Point mutations in an antibody Fv designed against a HicB family antitoxin

The target is the type II toxin-antitoxin system HicB family antitoxin of Negativicoccus succinicivorans, or possibly one domain of it: MNKRYPAIFTKEGSGKYAVSFPDLDGCYTCGNSPNEAMENAAEASGLFLVSALEDGETVPEPSKLEDITCDENEIVAYVVADINDTQDLRNKT

The starting Fv is: VH: EVQLVQSGAEVKKPGDSLKISCKGSGYRFTNASIGWVRQKPGKGLEWMGIIAIFNSFTRYSPSSLGQVSISVDKSISTAYLQWSSLKASDTAMYYCARAPNRLRKDYPRQAFDYWGQGTLVTVSS VL: QSVLTQPPSVSAAPGQKVTISCSGSNSNIGRNYVSWYQQLPETAPKLLIYEDNKRPSGIPDRFSGSKSGTSATLGITGLQTGDEADYYCGTWDKNLFIFVFGTGTKVTVL

Predicted structure:
């Protein structure tokens, strides 16, 4: 199952990016570049959803990008949660 | 029933190292984050940082960054707060608190719903 | 530094109503859910209100929360001596990616 969720990429003063998911409370990550942050966001959201599904929770419907307000230091983009690759990454941490 | 049980009170000297613990039970530990909250004598609550257990992502307050370390041992459902060198100003009550990852509507979002009993840390010469 | 400002104290007689304000900004209260915490003397904090205005199980309905813009309010009706405590608001700050507690309000029952 591959769902895509909007993520907010916030550029910090250090030049790094913090990532949050409006629909996935508690799912956070970061990256040193937009590409790294996107890769980490796909991994984090996948891990988050696998953990929730293991508890018998249902995944939320993704918000629409146009409904998400962002500031000048923020970028909003869809992130594809990768459930299959996520199981492997959980085992490596 | 959800419980967070913290390690016991500590009396230390400046320069000592310390690692205090917070053990969660009554829920799947990886489905929540653990935050650490400091309360200095006579003062209010100060959020120090949080660890998202599922991916071990850690975020610190500006005042805690570089001063403490937050970690987890998932195999025993235990989060830690650690100092390499204590200062007298670290004298405080330290609470751990659970922030559930929330995909169900009956779980509180963006809140700390269960708290440990606190660990009093006293640092004096 | 993000600060959620609360009055230092409020007081009222038993049976009366008190309100506690929590003033923040667009990056915190304006974009995120507010929660409220009660800390009775010598105890750990306890969640009182979440998602601006919802009560956990076991919290009586004389405790209420509301939010308007960048300010939140905790209301306590039917004030009882057991309500003497410190009360804290809290919320995430979206720009700093940290959680922030309010400065705290001591409620005194006269």
């Amino acid at each position: 199952m591959n769902k895509r969720y909007p993520a907010i990429f916030t550029k910090e003063g250090s030049g790094k990016y913090a990532v949050s998911f409006p629909d996935l409370d508690g799912c956070y990550t970061c990256g040193n570049s937009p590409n790294e942050a996107m890769e980490n966001a796909a991994e984090a959201s996948g891990l988050f959803l696998v953990s929730a599904l293991e508890d018998g929770e249902t995944v939320p419907e993704p918000s629409k990008l146009e409904d998400i307000t962002c500031d000048e230091n923020e970028i909003v983009a869809y992130v594809v949660a990768d459930i299959n690759d996520t199981q492997d990454l959980r085992n490596k941490t | 029933e959800v419980q967070l049980v913290q390690s016991g009170a500590e009396v230390k000297k400046p320069g000592d190292s310390l690692k205090i613990s917070c053990k969660g039970s009554g829920y799947r530990f990886t489905n929540a984050s653990i935050g650490w909250v400091r309360q200095k004598p006579g003062k209010g609550l100060e959020w120090m940082g949080i660890i998202a257990i599922f991916n071990s992502f850690t975020r610190y307050s500006p005042s805690s960054l570089g001063q403490v370390s937050i970690s987890v041992d998932k195999s025993i459902s235990t989060a830690y707060l650690q100092w390499s060198s204590l200062k007298a100003s670290d004298t405080a009550m330290y609470y751990c608190a659970r922030a559930p990852n929330r995909l169900r509507k009956d779980y509180p979002r963006q809140a700390f719903d269960y708290w440990g009993q606190g660990t009093l840390v006293t640092v004096s010469s | 530094q993000s600060v959620l400002t609360q009055p230092p104290s409020v007081s009222a007689a038993p049976g009366q109503k008190v309100t506690i304000s929590c003033s923040g900004s667009n990056s915190n209260i304006g974009r995120n859910y507010v929660s409220w915490y009660q800390q009775l003397p010598e105890t750990a904090p306890k969640l009182l209100i979440y998602e601006d205005n919802k009560r956990p199980s076991g919290i009586p309905d004389r405790f209420s929360g509301s939010k308007s813009g960048t300010s939140a309010t905790l209301g306590i009706t039917g004030l009882q001596t057991g309500d003497e405590a410190d009360y804290y608001c809290g919320t995430w700050d979206k720009n700093l990616f940290i959680f922030v507690f309010g400065t705290g309000t001591k409620v005194t029952v006269l």

The site spans a helical face (target A44 to D55), a loop (target D23 to Y28), and neighboring strands and loops. The heavy chain covers the helix and that loop, while the light chain reaches target A18 to S20 and T69 to E74. Numbering is sequential along each chain, not by an antibody convention. All structures and binding effects here come from evaluating computer-modelled interfaces, and none is measured. Each round mutates the reference, the best design so far.

Round 1. Heavy A99M, in CDR-H3, is predicted to be beneficial. Neither alanine nor methionine keeps contact with the target, so the effect is probably indirect, perhaps through support of the loop. New hydrogen bonds link the heavy L103 backbone to target E57 and light N95 to target D71, while heavy R28 stops packing against target D55. This variant becomes the reference.

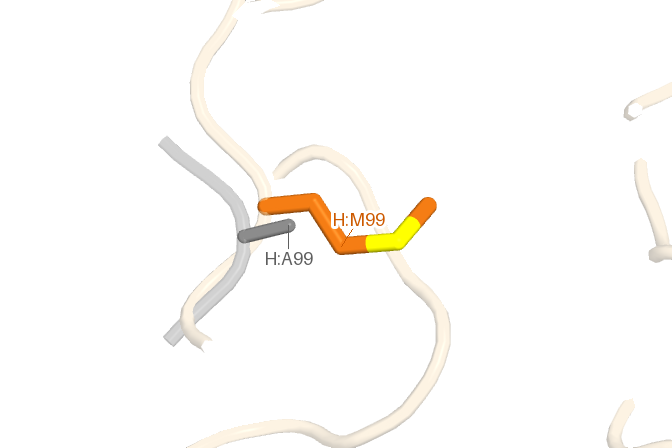
Heavy A99M, with the old side chain gray and the new one orange; target residues, blue in the close-ups, are too distant to appear here. Dashes in these pictures mark polar contacts in a single prediction; the discussion ignores those that don't recur across predictions.

Round 2. Heavy Q110V, in CDR-H3, is predicted to be strongly deleterious. Glutamine hydrogen-bonds to target D25, whereas valine has no polar group and makes no lasting contact. Salt bridges gained elsewhere (heavy R28 to target E54, light K94 to target E74) do not compensate. The β-branched valine may also disturb the loop.

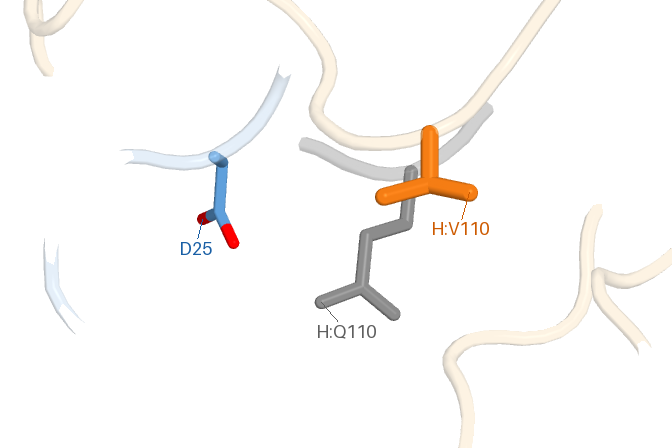
Heavy Q110V beside target D25.

Round 3. Heavy L103S, in CDR-H3, is predicted to be neutral. Leucine rests against target L24, F48, A52 and P60 and bonds through its backbone to E57, whereas serine only lies against E57. Heavy Q110 loses its bond to target D25, but heavy R102 gains a backbone-to-backbone bond there, which may offset the losses. The reference is unchanged.

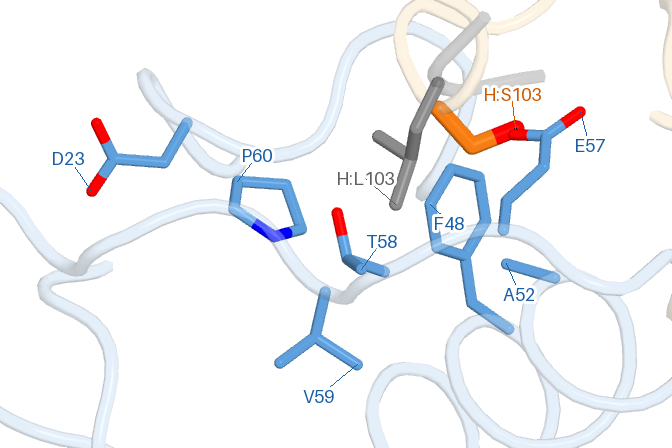
Heavy L103S near target F48, A52, E57 and P60.

Round 4. With heavy R28L, in CDR-H1, the Fv is predicted to bind more weakly. Arginine forms a salt bridge with target D55, which leucine only grazes. This acidic end of the helix appears to suit a positive charge better than a hydrocarbon.

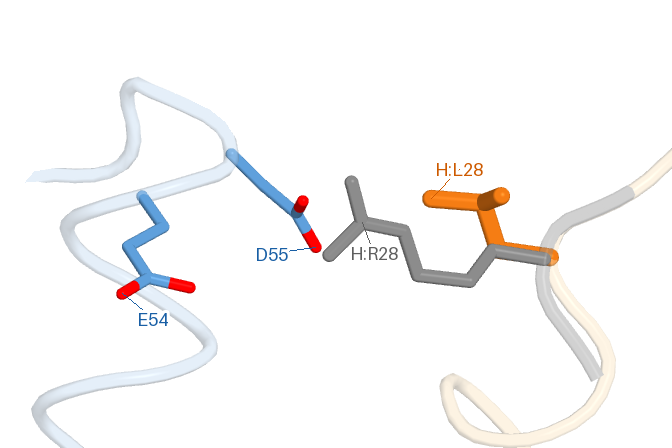
Heavy R28L beside target E54 and D55.

Round 5. With light K94Q, in CDR-L3, the Fv is predicted to bind more tightly. In the reference, lysine only brushes target I8, T10, S20 and E74. Glutamine hydrogen-bonds to target S20, and light F97 gains contact with target V19. The shorter, uncharged amide seems to fit this strand surface better. The mutation is carried forward with heavy A99M in the new reference.

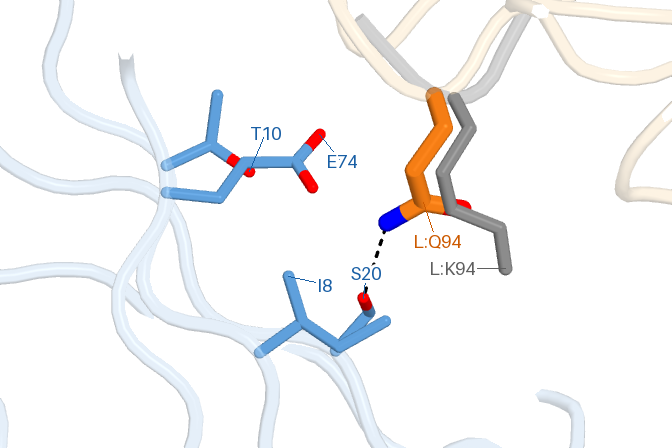
Light K94Q among target I8, T10, S20 and E74.

Round 6. For heavy L103I, the predicted effect is neutral. Isoleucine retains none of leucine's contacts with target L24, F48, P60 and E57, and heavy Q110 again releases target D25. In possible compensation, heavy R104 forms a salt bridge with target E57 and heavy R109 bonds to the target P22 backbone. As with serine, leucine's packing appears replaceable. The reference stays.

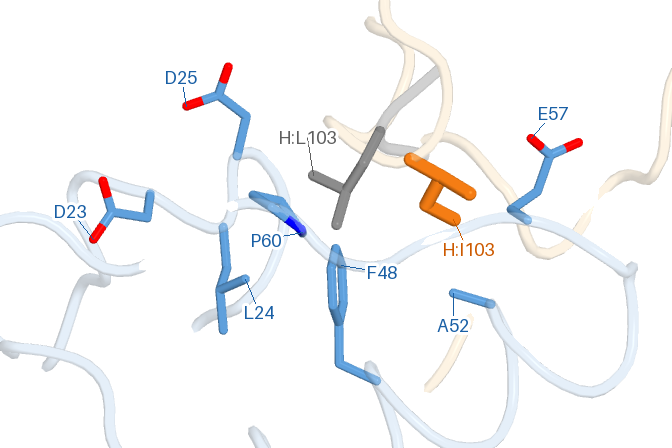
Heavy L103I near target L24, F48, E57 and P60.

Round 7. Heavy R109F, in CDR-H3, is predicted to be deleterious. Arginine lies against target D25 and pairs with its charge, while phenylalanine offers it only a backbone hydrogen bond. Heavy R102 also shifts, leaving target S51 and bonding to the D25 backbone. Losing the positive charge beside this acidic loop is a likely cause.

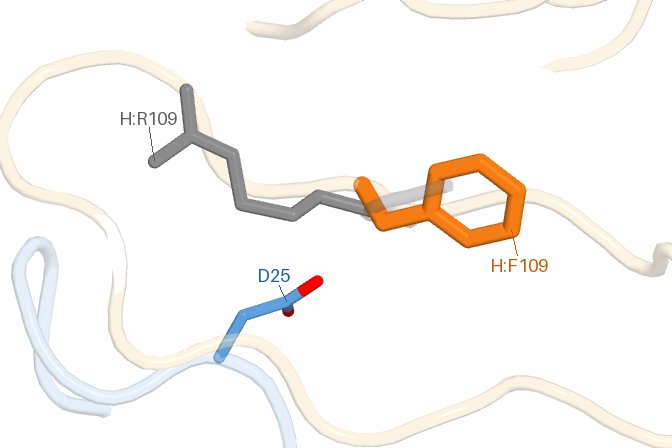
Heavy R109F beside target D25.

Round 8. The light N95P variant, altered in CDR-L3, is predicted to bind more weakly. Asparagine hydrogen-bonds to target D71, whereas proline just skims target T10, D71, N73 and E74. Proline cannot donate a hydrogen bond and restricts the backbone, and either property could contribute.

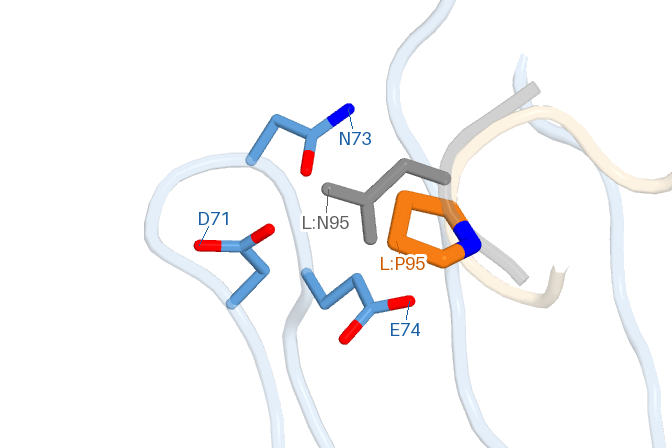
Light N95P near target D71, N73 and E74.

Round 9. Heavy F54G, in CDR-H2, has a deleterious predicted effect. The phenyl ring sits against target C27, A44, L47 and F48, a hydrophobic patch where loop meets helix. Glycine retains only marginal contact with L47, so the loss of nonpolar burial plausibly explains the result.

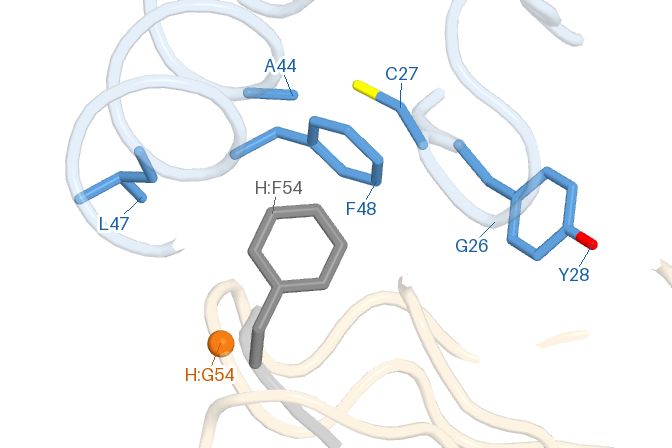
Heavy F54G at target C27, A44, L47 and F48.

Round 10. Light F97L, in CDR-L3, is predicted to be neutral. Leucine preserves phenylalanine's contacts with target A18, S20 and Y28 and gives up only V19. A sizeable hydrophobic side chain seems sufficient here, even without a ring. The reference keeps phenylalanine.

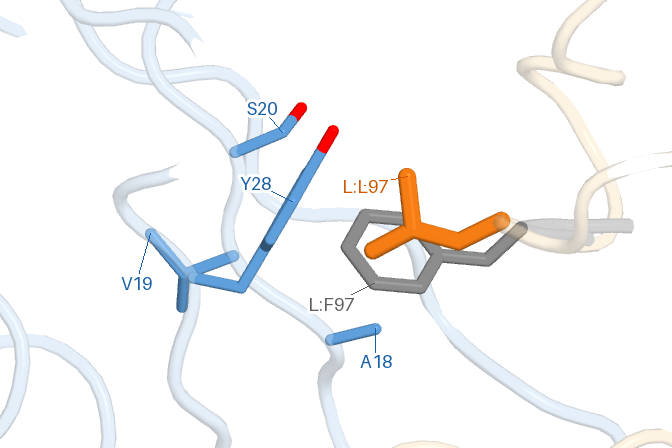
Light F97L against target A18, V19, S20 and Y28.

Round 11. Light N95H leaves predicted binding about the same. Asparagine's hydrogen bond to target D71 gives way to one between histidine and target N73, against which the ring also rests. Read alongside the proline result, this suggests that the position benefits from a polar partner but can switch between neighbors. Asparagine is retained.

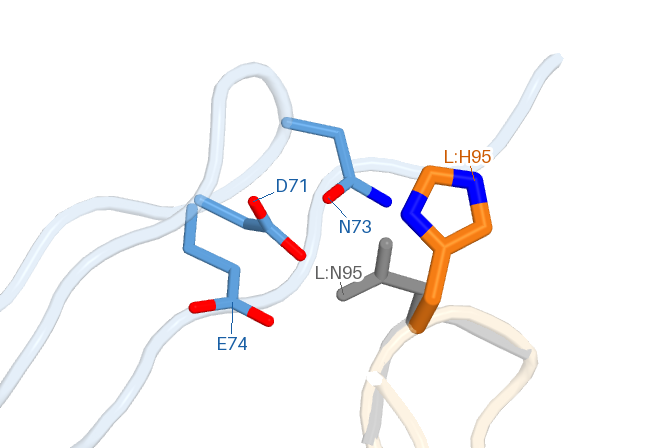
Light N95H near target D71, N73 and E74.

Round 12. Heavy R102L, in CDR-H3, is predicted to be neutral. Arginine lies along target S51, A52 and E57, with a hydrogen bond to S51 and a salt bridge to D55. Leucine instead settles against target D23 and D25, bonding backbone to backbone with D25, while heavy Q110 loses its own bond there. The loop apparently finds a comparable arrangement, and the reference stands. Since rounds 3 and 6 also tolerate losing the Q110 bond, that loss alone does not explain round 2.

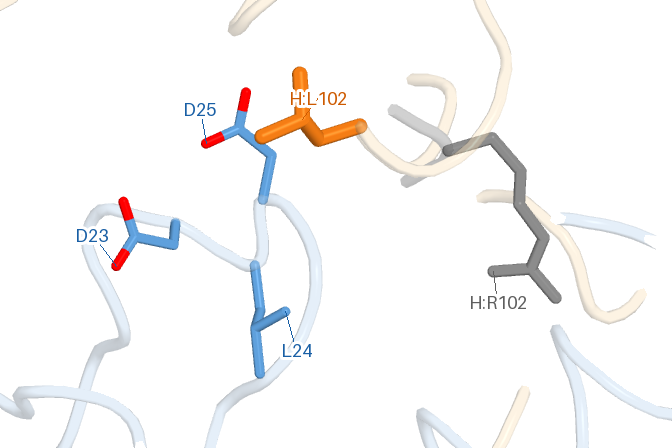
Heavy R102L near target D23, L24 and D25, with the old binder laid onto the new pose.

Round 13. With heavy N101Y, in CDR-H3, the Fv is predicted to bind much more weakly. Tyrosine touches target G26 and F48 just as asparagine does, but heavy R102 loses target S51 and heavy L103 loses target L24. The large ring may crowd this spot and displace the adjoining loop.

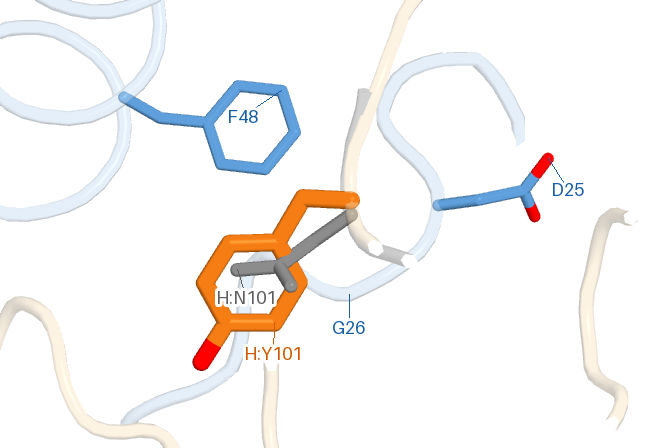
Heavy N101Y near target D25, G26 and F48.

Round 14. Heavy N101H is predicted to be deleterious, though less so than tyrosine. Contacts with target G26 and F48 again persist, while heavy R102 leaves target S51 and heavy R109 loses its salt bridge to target D25. The penalty grows with side-chain size, consistent with limited room at this position.

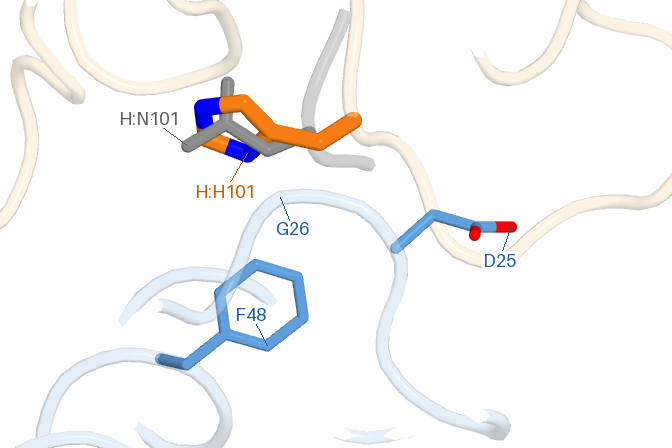
Heavy N101H near target D25, G26 and F48.

Round 15. For heavy A52V, in CDR-H2, the prediction is neutral. Alanine makes only glancing contact with target G26 and Y28. Valine sits more fully against Y28, but heavy N101 loses contact with target F48, so the changes may cancel. Alanine stays.

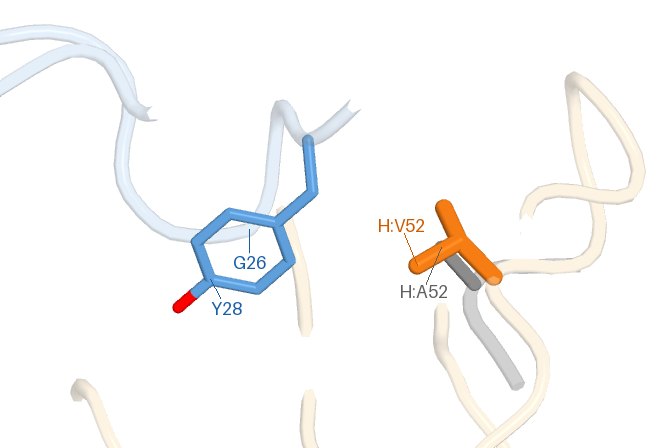
Heavy A52V beside target G26 and Y28.

Round 16. Light R31G, in CDR-L1, is predicted to be strongly deleterious. Arginine hydrogen-bonds to the target T69 backbone and forms a salt bridge with target E74, whereas glycine makes no persistent contact. The long, charged side chain probably anchors the light chain to this acidic edge.

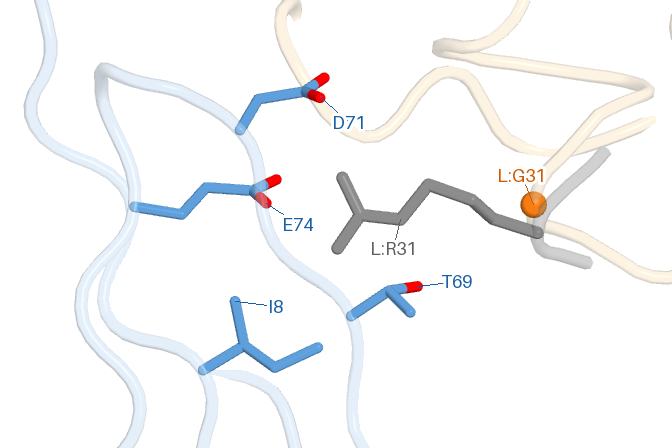
Light R31G near target T69, D71 and E74.

The best design overall is the reference from round 5, heavy A99M/light K94Q. It is predicted to bind much more tightly than the starting Fv, and its interface is modelled with confidence: VH: EVQLVQSGAEVKKPGDSLKISCKGSGYRFTNASIGWVRQKPGKGLEWMGIIAIFNSFTRYSPSSLGQVSISVDKSISTAYLQWSSLKASDTAMYYCARMPNRLRKDYPRQAFDYWGQGTLVTVSS VL: QSVLTQPPSVSAAPGQKVTISCSGSNSNIGRNYVSWYQQLPETAPKLLIYEDNKRPSGIPDRFSGSKSGTSATLGITGLQTGDEADYYCGTWDQNLFIFVFGTGTKVTVL

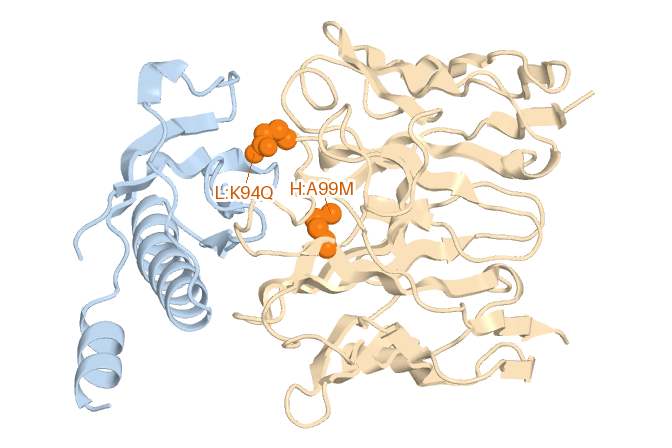
The final complex, with the target pale blue, the binder pale orange and the side chains that differ from the start as orange spheres.

Against this target, the predictions favor a hydrophobic core bordered by charged and polar contacts. The core calls for a large nonpolar side chain at heavy 54, facing target C27, A44, L47 and F48, and for phenylalanine or leucine at light 97, facing target A18 and Y28. The acidic border favors arginine at light 31 (target E74), heavy 109 (target D25) and heavy 28 (target D55). Glutamine is preferred at heavy 110 and at light 94, where it bonds to target S20, and light 95 suits a hydrogen-bonding residue such as asparagine or histidine. Heavy 101 favors the compact asparagine, and heavy 99 favors methionine over alanine without touching the target. Heavy 52, 102 and 103 tolerate the substitutions tried. The changes to avoid are rings at heavy 101, valine at heavy 110, proline at light 95, glycine at heavy 54, and uncharged replacements for the arginines at light 31, heavy 28 and heavy 109.